Researcher: The target is pyrrolidone-carboxylate peptidase from Bacillota: MKILVTGFDPFGGETINPAWEAVKQLPETLNGATIKKIQIPTVFHDSADVVFKEIDTFSPDVVLCIGQAGGRVGVTPERVAINVDDARIPDNKGKQPIDVCIQPDGEPAYFSTLPIKAMVNNMKKEGVPSSVSNSAGTFVCNHIMYQVLYYLSKHYPESQGGFIHVPFIPTQVVDKPTEPSMSLDDIVKGLTSSLKTIVDYHGKNDDKLVGGQTH

The starting design is a 68-residue minibinder: QNNFTDEDIEAYAEEIASQLMAPIRRRRRRRRGRNGDDDDDDDDDEEREMYQRLLRRTRRTVRRYANR

The two are predicted to dock like this:
């Protein structure tokens, strides 16, 4: 079993990206799975081009993309990606698509094919706050989740894909007293737990837990 | 959760379709405002048809997910 895991390069004037810092600490093998880790650009479409090339050459059974979302209190597997780029700020190459369709021939949305409820349940059992997120936003994180699921649906329908958002780490919020954070060690613990769950549930149905939102 | 009721499927499909339509509606309003044209009623019917097509396609997608 082969798993491709991605993290983004630094963005917004930061010198590191904690999602990538966490991905770097993941093991190269886990429960009989080979884990390949790549850093991708925080750039609309360029990020997808890098991942598509890697999917074609590595032929992963699972593609898991990791990004950071400020303001979140836990590690959040994403349920869905939607077919729109709507960027409030420019990416690392100055692109700022507004109301732009990601793939004209793609579905309005693609859903994670990962066992996201089981991942949340197991992270919580290991002491890592987690919940299912129902919106990945409309920036590069939603873009890459959509693009990966689109590409797998067309070319590798037996392969699974999804996305996890991680919170800020404490050093990012020392001057932001109302922002939540999680230690890098706990983020790594949550991602490792998620990978174990992905391996254990490969070819199985997800858990049937309440994961919806009312508001 | 793959055990969605028909009501759950409809509600989720409406939320997704609404998010996909909001940017399109904003862009169309800017275009109409720039032109100063009086035919806004025809544009509203077109938007409604676009939304309904998008909603039907989105509902199908959510139903496939719910049946997994």
């Amino acid at each position: 079993m082969k798993i491709l895991v991605t993290g983004f390069d630094p963005f917004g004037g930061e010198t590191i990206n904690p999602a990538w810092e966490a991905v770097k600490q993941l093991p190269e093998t886990l429960n009989g799975a080979t884990i390949k880790k790549i850093q991708i650009p925080t750039v609309f479409h360029d990020s997808a081009d890098v991942v598509f090339k890697e999917i074609d050459t590595f032929s992963p059974d699972v593609v898991l993309c990791i990004g950071q979302a400020g303001g979140r209190v836990g590690v959040t597997p994403e349920r869905v990606a939607i077919n729109v780029d709507d960027a409030r700020i420019p990416d690392n190459k100055g692109k700022q698509p507004i109301d732009v369709c990601i793939q004209p021939d793609g579905e309005p949305a693609y859903f994670s094919t990962l066992p996201i409820k089981a991942m949340v349940n197991n992270m919580k059992k290991e002491g890592v706050p987690s919940s299912v997120s129902n919106s990945a936003g409309t920036f590069v994180c939603n873009h890459i989740m959509y693009q990966v699921l689109y590409y797998l649906s067309k070319h590798y329908p037996e392969s699974q894909g999804g996305f996890i958002h991680v919170p800020f780490i404490p050093t990012q919020v020392v001057d932001k007293p109302t922002e939540p954070s999680m230690s890098l060690d706990d983020i790594v613990k949550g991602l490792t737990s998620s990978l174990k769950t992905i391996v254990d549930y490969h070819g199985k149905n997800d858990d049937k837990l309440v994961g919806g939102q009312t508001h | 959760q793959n055990n969605f009721t028909d009501e759950d499927i409809e509600a989720y499909a409406e939320e997704i379709a609404s998010q996909l339509m909001a940017p399109i509606r904003r862009r169309r309003r800017r275009r109409r405002g720039r032109n100063g044209d009086d035919d806004d009623d025809d544009d509203d019917d077109e938007e409604r048809e676009m939304y309904q097509r998008l909603l039907r396609r989105t509902r199908r997608t959510v139903r496939r997910y719910a049946n997994r």

Where do they meet?

Modeller: All the structures and binding effects here are computed, and none is measured. Two binder helices cover a patch of target strands and loops. On helix 1, Tyr12, Ile16, Gln19 and Leu20 lie across target Arg79, Phe111, Ala109 and Ile82, while Pro23 meets target Asp99. On helix 2, Leu54 and Arg57 rest on target Pro108, and Thr61, Val62 and Tyr65 gather around target Phe111.

Researcher: Each step is compared with the best design so far, the parent sequence. What does P23N/R57N do?

Modeller: Predicted affinity is about unchanged, so the parent sequence stays. Binder Asn23 still meets target Asp99. Binder position 57 loses its salt bridge to target Glu107 and hydrogen bond to target Gly106, while binder Arg68 gains a bond to the target's Ser112 backbone. The lost links may be dispensable or compensated.

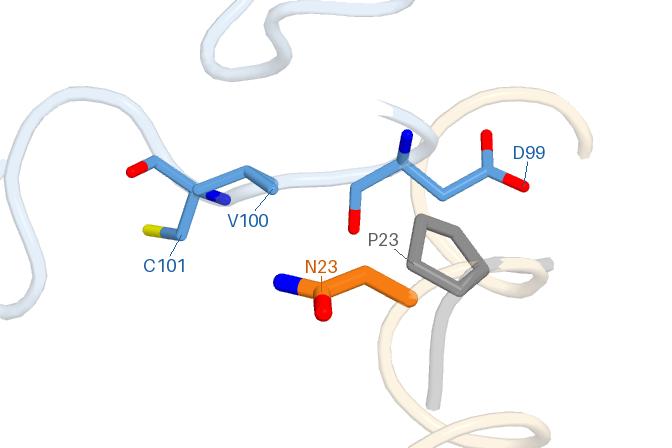
P23N near target Asp99, Val100 and Cys101, with the old binder laid onto the new pose, the old side chain gray, the new orange and target residues blue. Dashes in these pictures mark polar contacts in a single prediction; the text counts only contacts that most of the models share.

Researcher: And Q1S/R27Q?

Modeller: This is a better predicted binder and becomes the parent sequence. Neither new residue holds a steady contact, and hydrogen bonds to target Ile98 and Glu107 disappear. Binder Tyr12 gains target Asn134, and binder Arg68 bonds to target Ser112, but these shifts do not clearly explain the benefit.

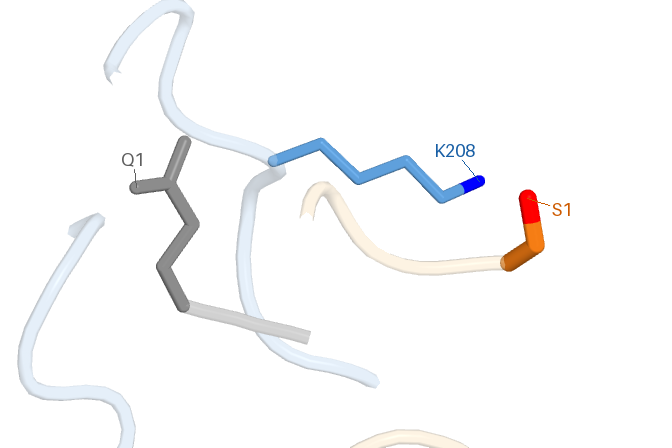
Q1S near target Lys208, with the old binder laid onto the new pose.

Researcher: What about P23M/Y65M?

Modeller: Predicted affinity decreases sharply, and the binder cannot be placed reliably. Methionine cannot reproduce binder Tyr65's hydrogen bond to target Arg79 or its aromatic packing on target Phe111. However, binder Pro23, against target Val84 and Asp99, changes too, so either swap could be responsible.

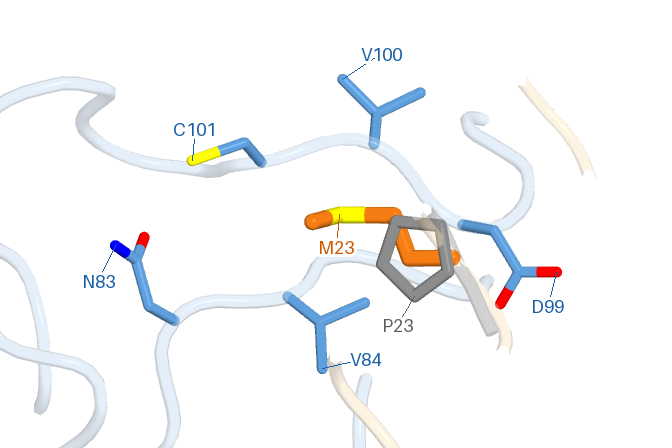
P23M among target Asn83, Val84 and Asp99.

Researcher: How does N2W/L54V fare?

Modeller: It is predicted to impair binding, and its pose is uncertain. Binder Asn2 has no stable partner to lose, whereas binder Leu54 rests on target Pro108. Valine may be too short there, though the bulky tryptophan could also matter.

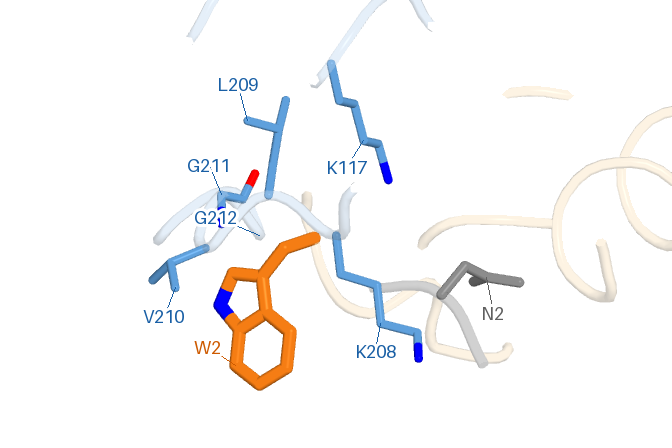
N2W near target Lys117, Lys208 and Leu209, with the variant laid onto the earlier pose.

Researcher: What follows from L20I/I24R?

Modeller: Predicted affinity increases, and both swaps carry forward. In helix 1, Ile20 keeps target Ile82 and Pro108 but releases Asn83 and Val84. Binder Arg24 just reaches target Asp99, where isoleucine had no lasting contact. A positive charge near that carboxylate plausibly helps, but the swaps are not separated.

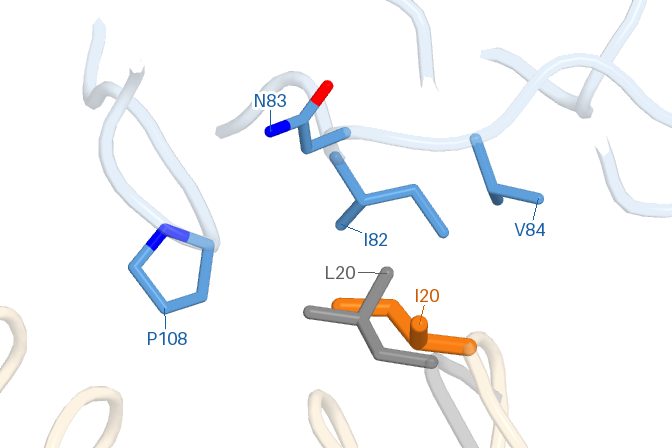
L20I beside target Ile82, Asn83, Val84 and Pro108.

Researcher: And T58V/T61G, on helix 2?

Modeller: This step is predicted to improve binding and gives the new parent sequence. Binder Val58 settles onto target Pro108, which threonine only grazed; a methyl in place of a hydroxyl should suit that nonpolar ring. Binder Gly61 gives up a hydrogen bond to target Glu107 and most of its packing. Elsewhere, binder Gln19 bonds to target Ser135 and binder Arg24 forms a salt bridge with target Asp99, suggesting a wider adjustment.

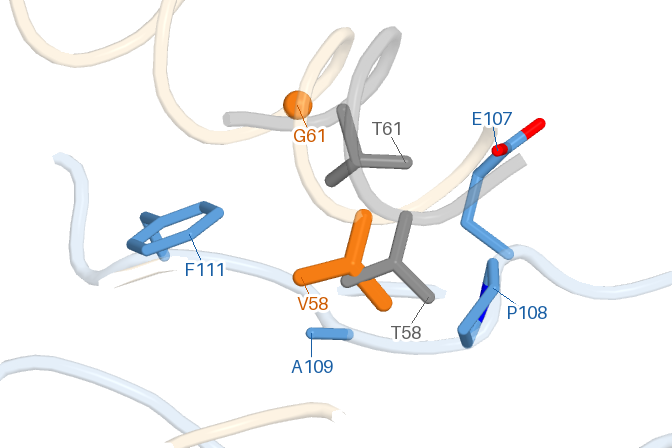
T58V/T61G with target Glu107, Pro108, Ala109 and Phe111.

Researcher: What does D8E/V62A do?

Modeller: It is a far poorer predicted binder. Binder position 8 has no steady contact either way. Binder Ala62 still meets target Phe111, but offers less nonpolar surface, and the salt bridge to target Asp99 is lost. Both may contribute.

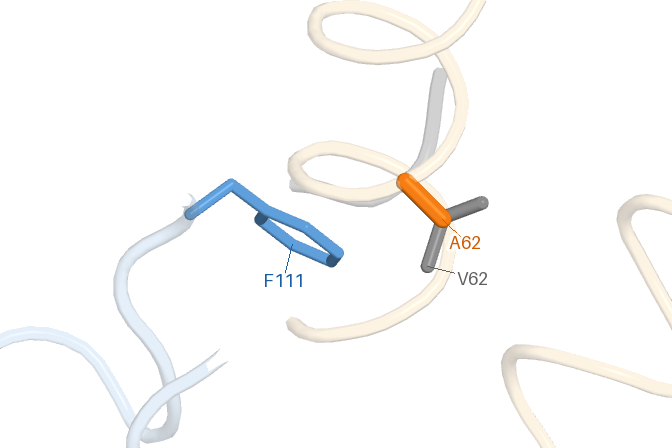
V62A against target Phe111.

Researcher: And Y12L/V62A?

Modeller: Predicted affinity decreases. Binder Leu12 lies against target Val80 and Phe111, without tyrosine's hydrogen bond to target Arg79. Binder Ala62 keeps its contact, while target Asp99 switches from binder Arg24 to Arg26. Two setbacks now share V62A, which casts suspicion on it.

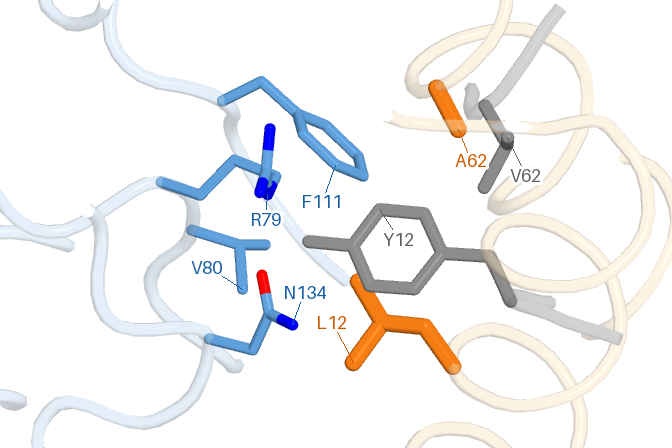
Y12L/V62A with target Arg79, Val80, Phe111 and Asn134.

Researcher: How about Y12I/P23K?

Modeller: The pair is predicted to impair binding severely, leaving no dependable pose. It removes binder Tyr12's ring from target Arg79 and Phe111, and the compact binder Pro23 from target Asp86 and Asp99. Lysine might seem suited to those acids, but its own effect cannot be isolated.

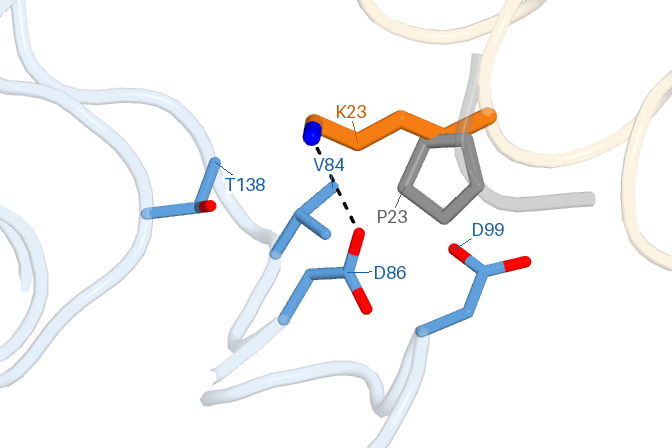
P23K near target Val84, Asp86, Asp99 and Thr138.

Researcher: What happens with Y12E/R26K?

Modeller: Predicted affinity decreases greatly. Binder Glu12 only brushes target Arg79 and Asn134 and leaves Phe111, so a complementary charge seems no substitute for packing. Binder Lys26 also loses arginine's salt bridge to target Asp86, perhaps through shorter reach.

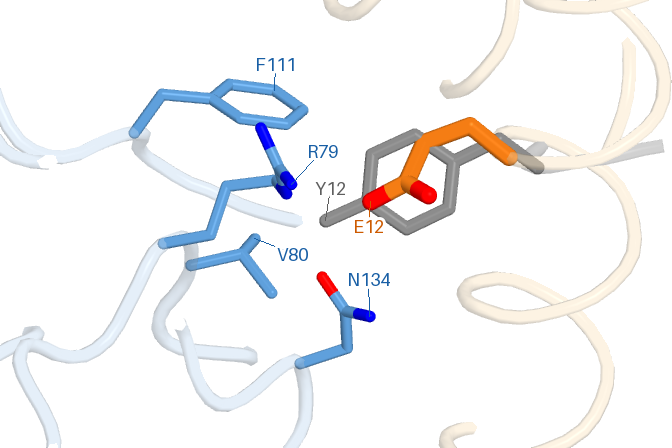
Y12E beside target Arg79, Val80, Phe111 and Asn134.

Researcher: And R57Y/G61W?

Modeller: This is a much poorer predicted binder, with no trustworthy placement. Tyrosine cannot keep binder Arg57's salt bridge to target Glu107, but that loss was tolerated in the step containing R57N. Crowding by the new rings, particularly tryptophan near target Phe111, is a plausible explanation.

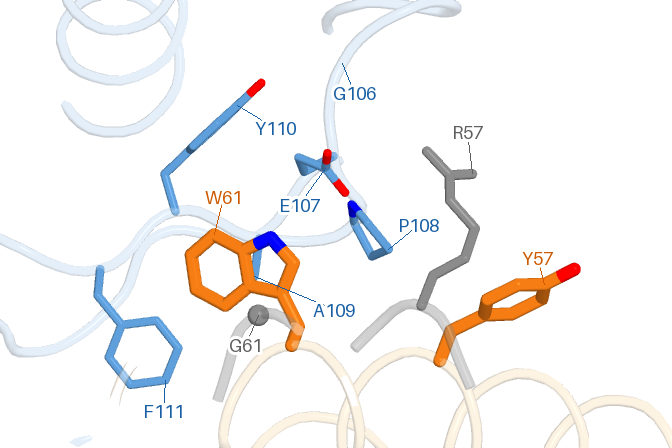
R57Y/G61W along target Gly106 to Phe111.

Researcher: What about R24E/V62N?

Modeller: There is a large decrease in predicted affinity, and the pose is unresolved. Binder Glu24 would face the like charge of target Asp99, and binder Asn62 would put a polar amide against target Phe111. Either mismatch could account for it.

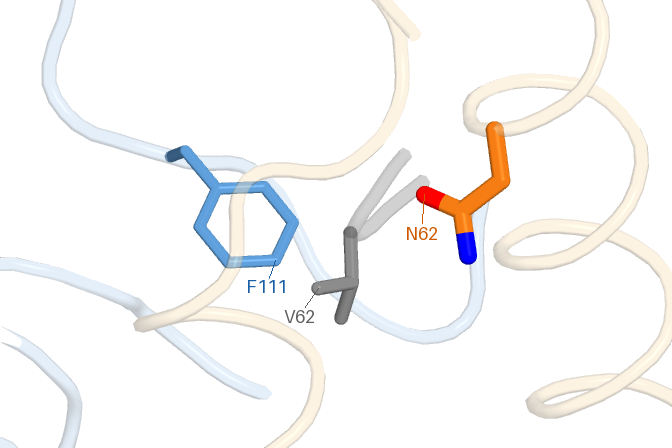
V62N by target Phe111, with the variant laid onto the earlier pose.

Researcher: How does I16V/R26K compare?

Modeller: It is predicted to impair binding strongly. Binder Val16 loses isoleucine's contact with target Phe111 and only skims target Val80, Ile82 and Ala109. Binder Lys26 again misses target Asp86. Both swaps are chemically conservative, yet each removes an interaction.

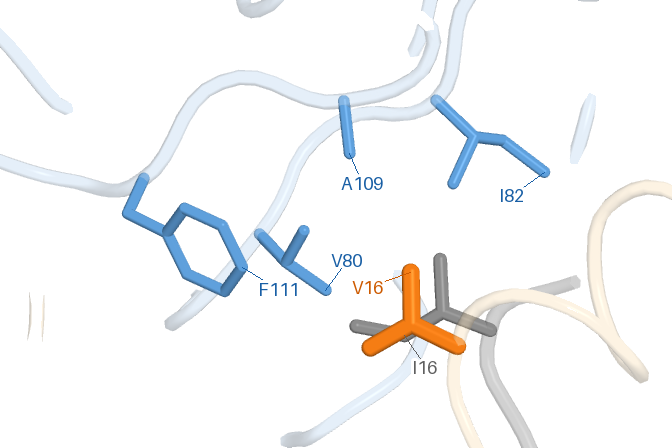
I16V among target Val80, Ile82, Ala109 and Phe111.

Researcher: And D8E/Y12L?

Modeller: Predicted affinity increases, making this the parent sequence. Binder Glu8 has no steady partner. Binder Leu12 loses tyrosine's hydrogen bond and its contact with target Phe111, lying instead against target Arg79 and Asn134. Binder Ile16 gains target Val80, and binder Gln19 bonds to the target's Asn134 backbone, so helix 1 may fit more closely. Each swap fared poorly alongside V62A, which further implicates that alanine.

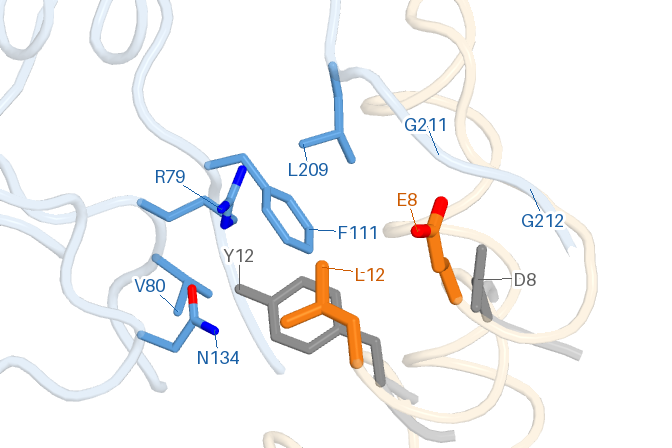
D8E/Y12L with target Arg79, Val80, Phe111, Asn134 and Leu209.

Researcher: What does N3Y/R30E do?

Modeller: Predicted binding is about the same, and neither swap is kept. In the binder's opening loop, Tyr3 adds target Leu209 to the existing contact with target Lys208, without evident benefit. Binder position 30 stays unengaged.

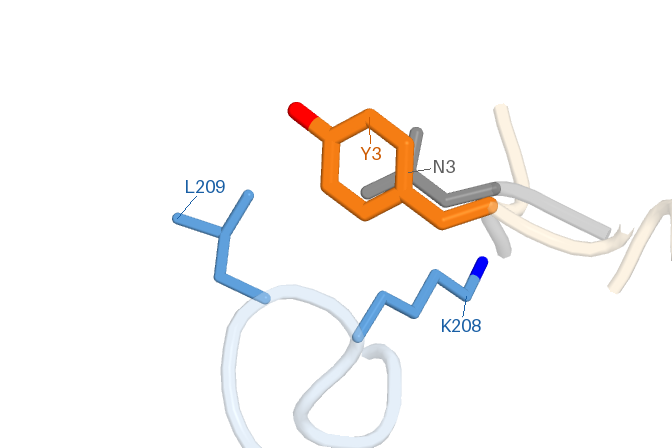
N3Y beside target Lys208 and Leu209.

Researcher: And N3G/I16A?

Modeller: That gives a far poorer predicted binder. Binder Gly3 lets go of target Lys208, and binder Ala16 loses target Val80 and Phe111. Both steps that shorten Ile16 fare badly, suggesting its bulk matters, though neither changes it alone.

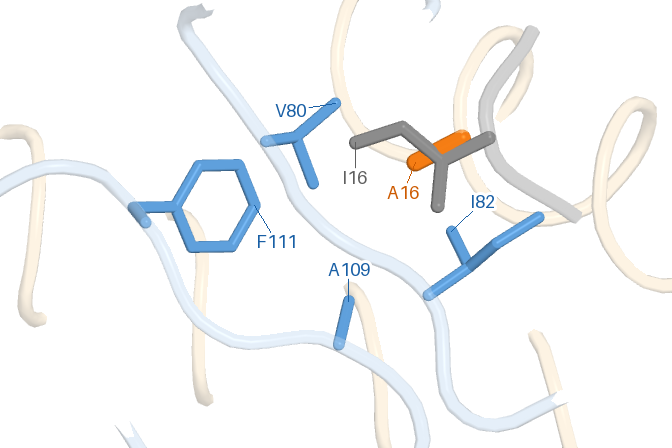
I16A among target Val80, Ile82, Ala109 and Phe111.

Researcher: How about N3Y/Q19L?

Modeller: Predicted affinity holds roughly level, so the parent sequence stands. Binder Tyr3 retains target Lys208. Binder Leu19 cannot make glutamine's hydrogen bonds to target Asn134 and Ser135, and contacts them only lightly.

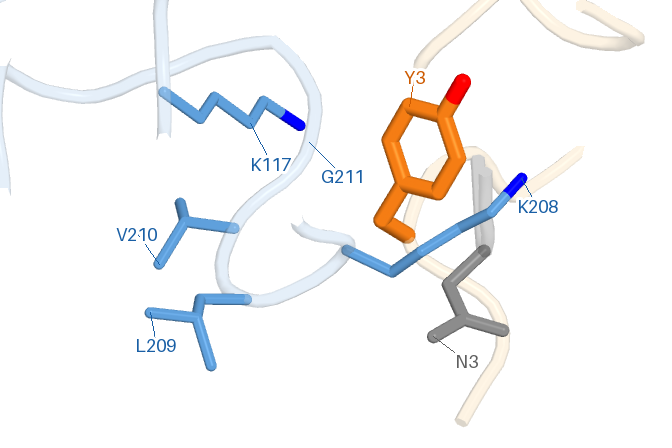
N3Y near target Lys117, Lys208 and Leu209.

Researcher: And Q19L/D42E?

Modeller: Predicted binding is essentially unchanged, and the pair is not adopted. Binder position 42 makes no lasting contact, and binder Leu19 loses the same hydrogen bonds. With two different companion swaps, those bonds appear dispensable.

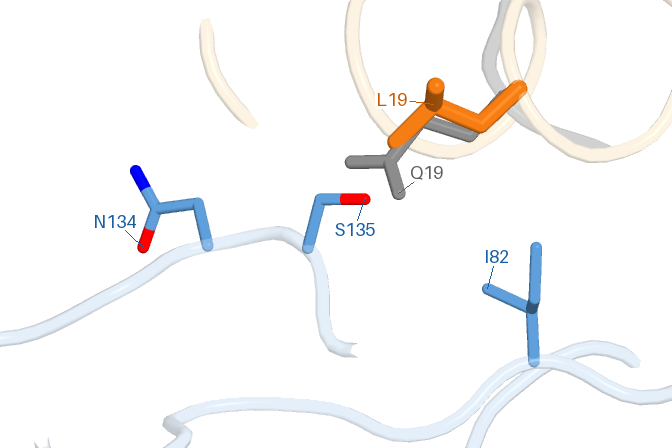
Q19L beside target Ile82, Asn134 and Ser135.

Researcher: Which design is best overall?

Modeller: The one carrying Q1S/D8E/Y12L/L20I/I24R/R27Q/T58V/T61G, a far better predicted binder than the start, with a confidently modelled interface: SNNFTDEEIEALAEEIASQIMAPRRRQRRRRRGRNGDDDDDDDDDEEREMYQRLLRRVRRGVRRYANR

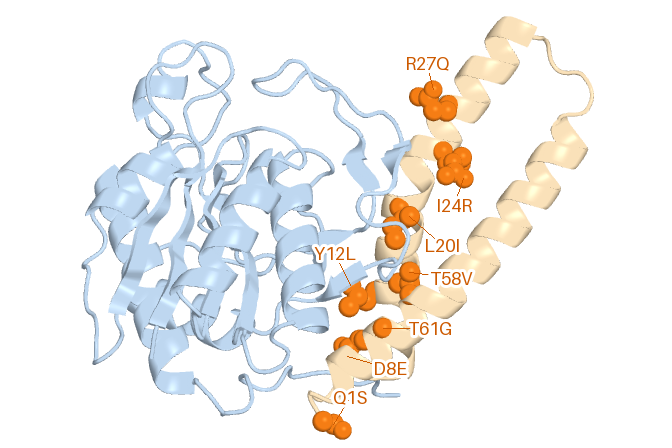
The final complex, with the target pale blue, the binder pale orange and side chains that differ from the start as orange spheres.

Researcher: What does this target want from a binder?

Modeller: The predictions favor nonpolar cover for target Phe111, Val80, Ile82 and Pro108, supplied by binder Ile16, Ile20, Leu54, Val58 and Val62. Binder Tyr65 adds a ring against target Phe111 and a hydrogen bond to target Arg79. Leucine suits binder position 12 when Val62 is retained. Beside this core, they favor binder Pro23, with arginines at 24 and 26 pairing with target Asp99 and Asp86 respectively.

Because the swaps come in pairs, single-position lessons are inferences. On the binder, the predictions argue against shrinking 16 or 62, putting acids at 12 or 24, making 62 polar, exchanging Arg26 for lysine, or adding bulky rings at 57 and 61 together. Gln19's hydrogen bonds and Arg57's original polar links appear more negotiable than the nonpolar core.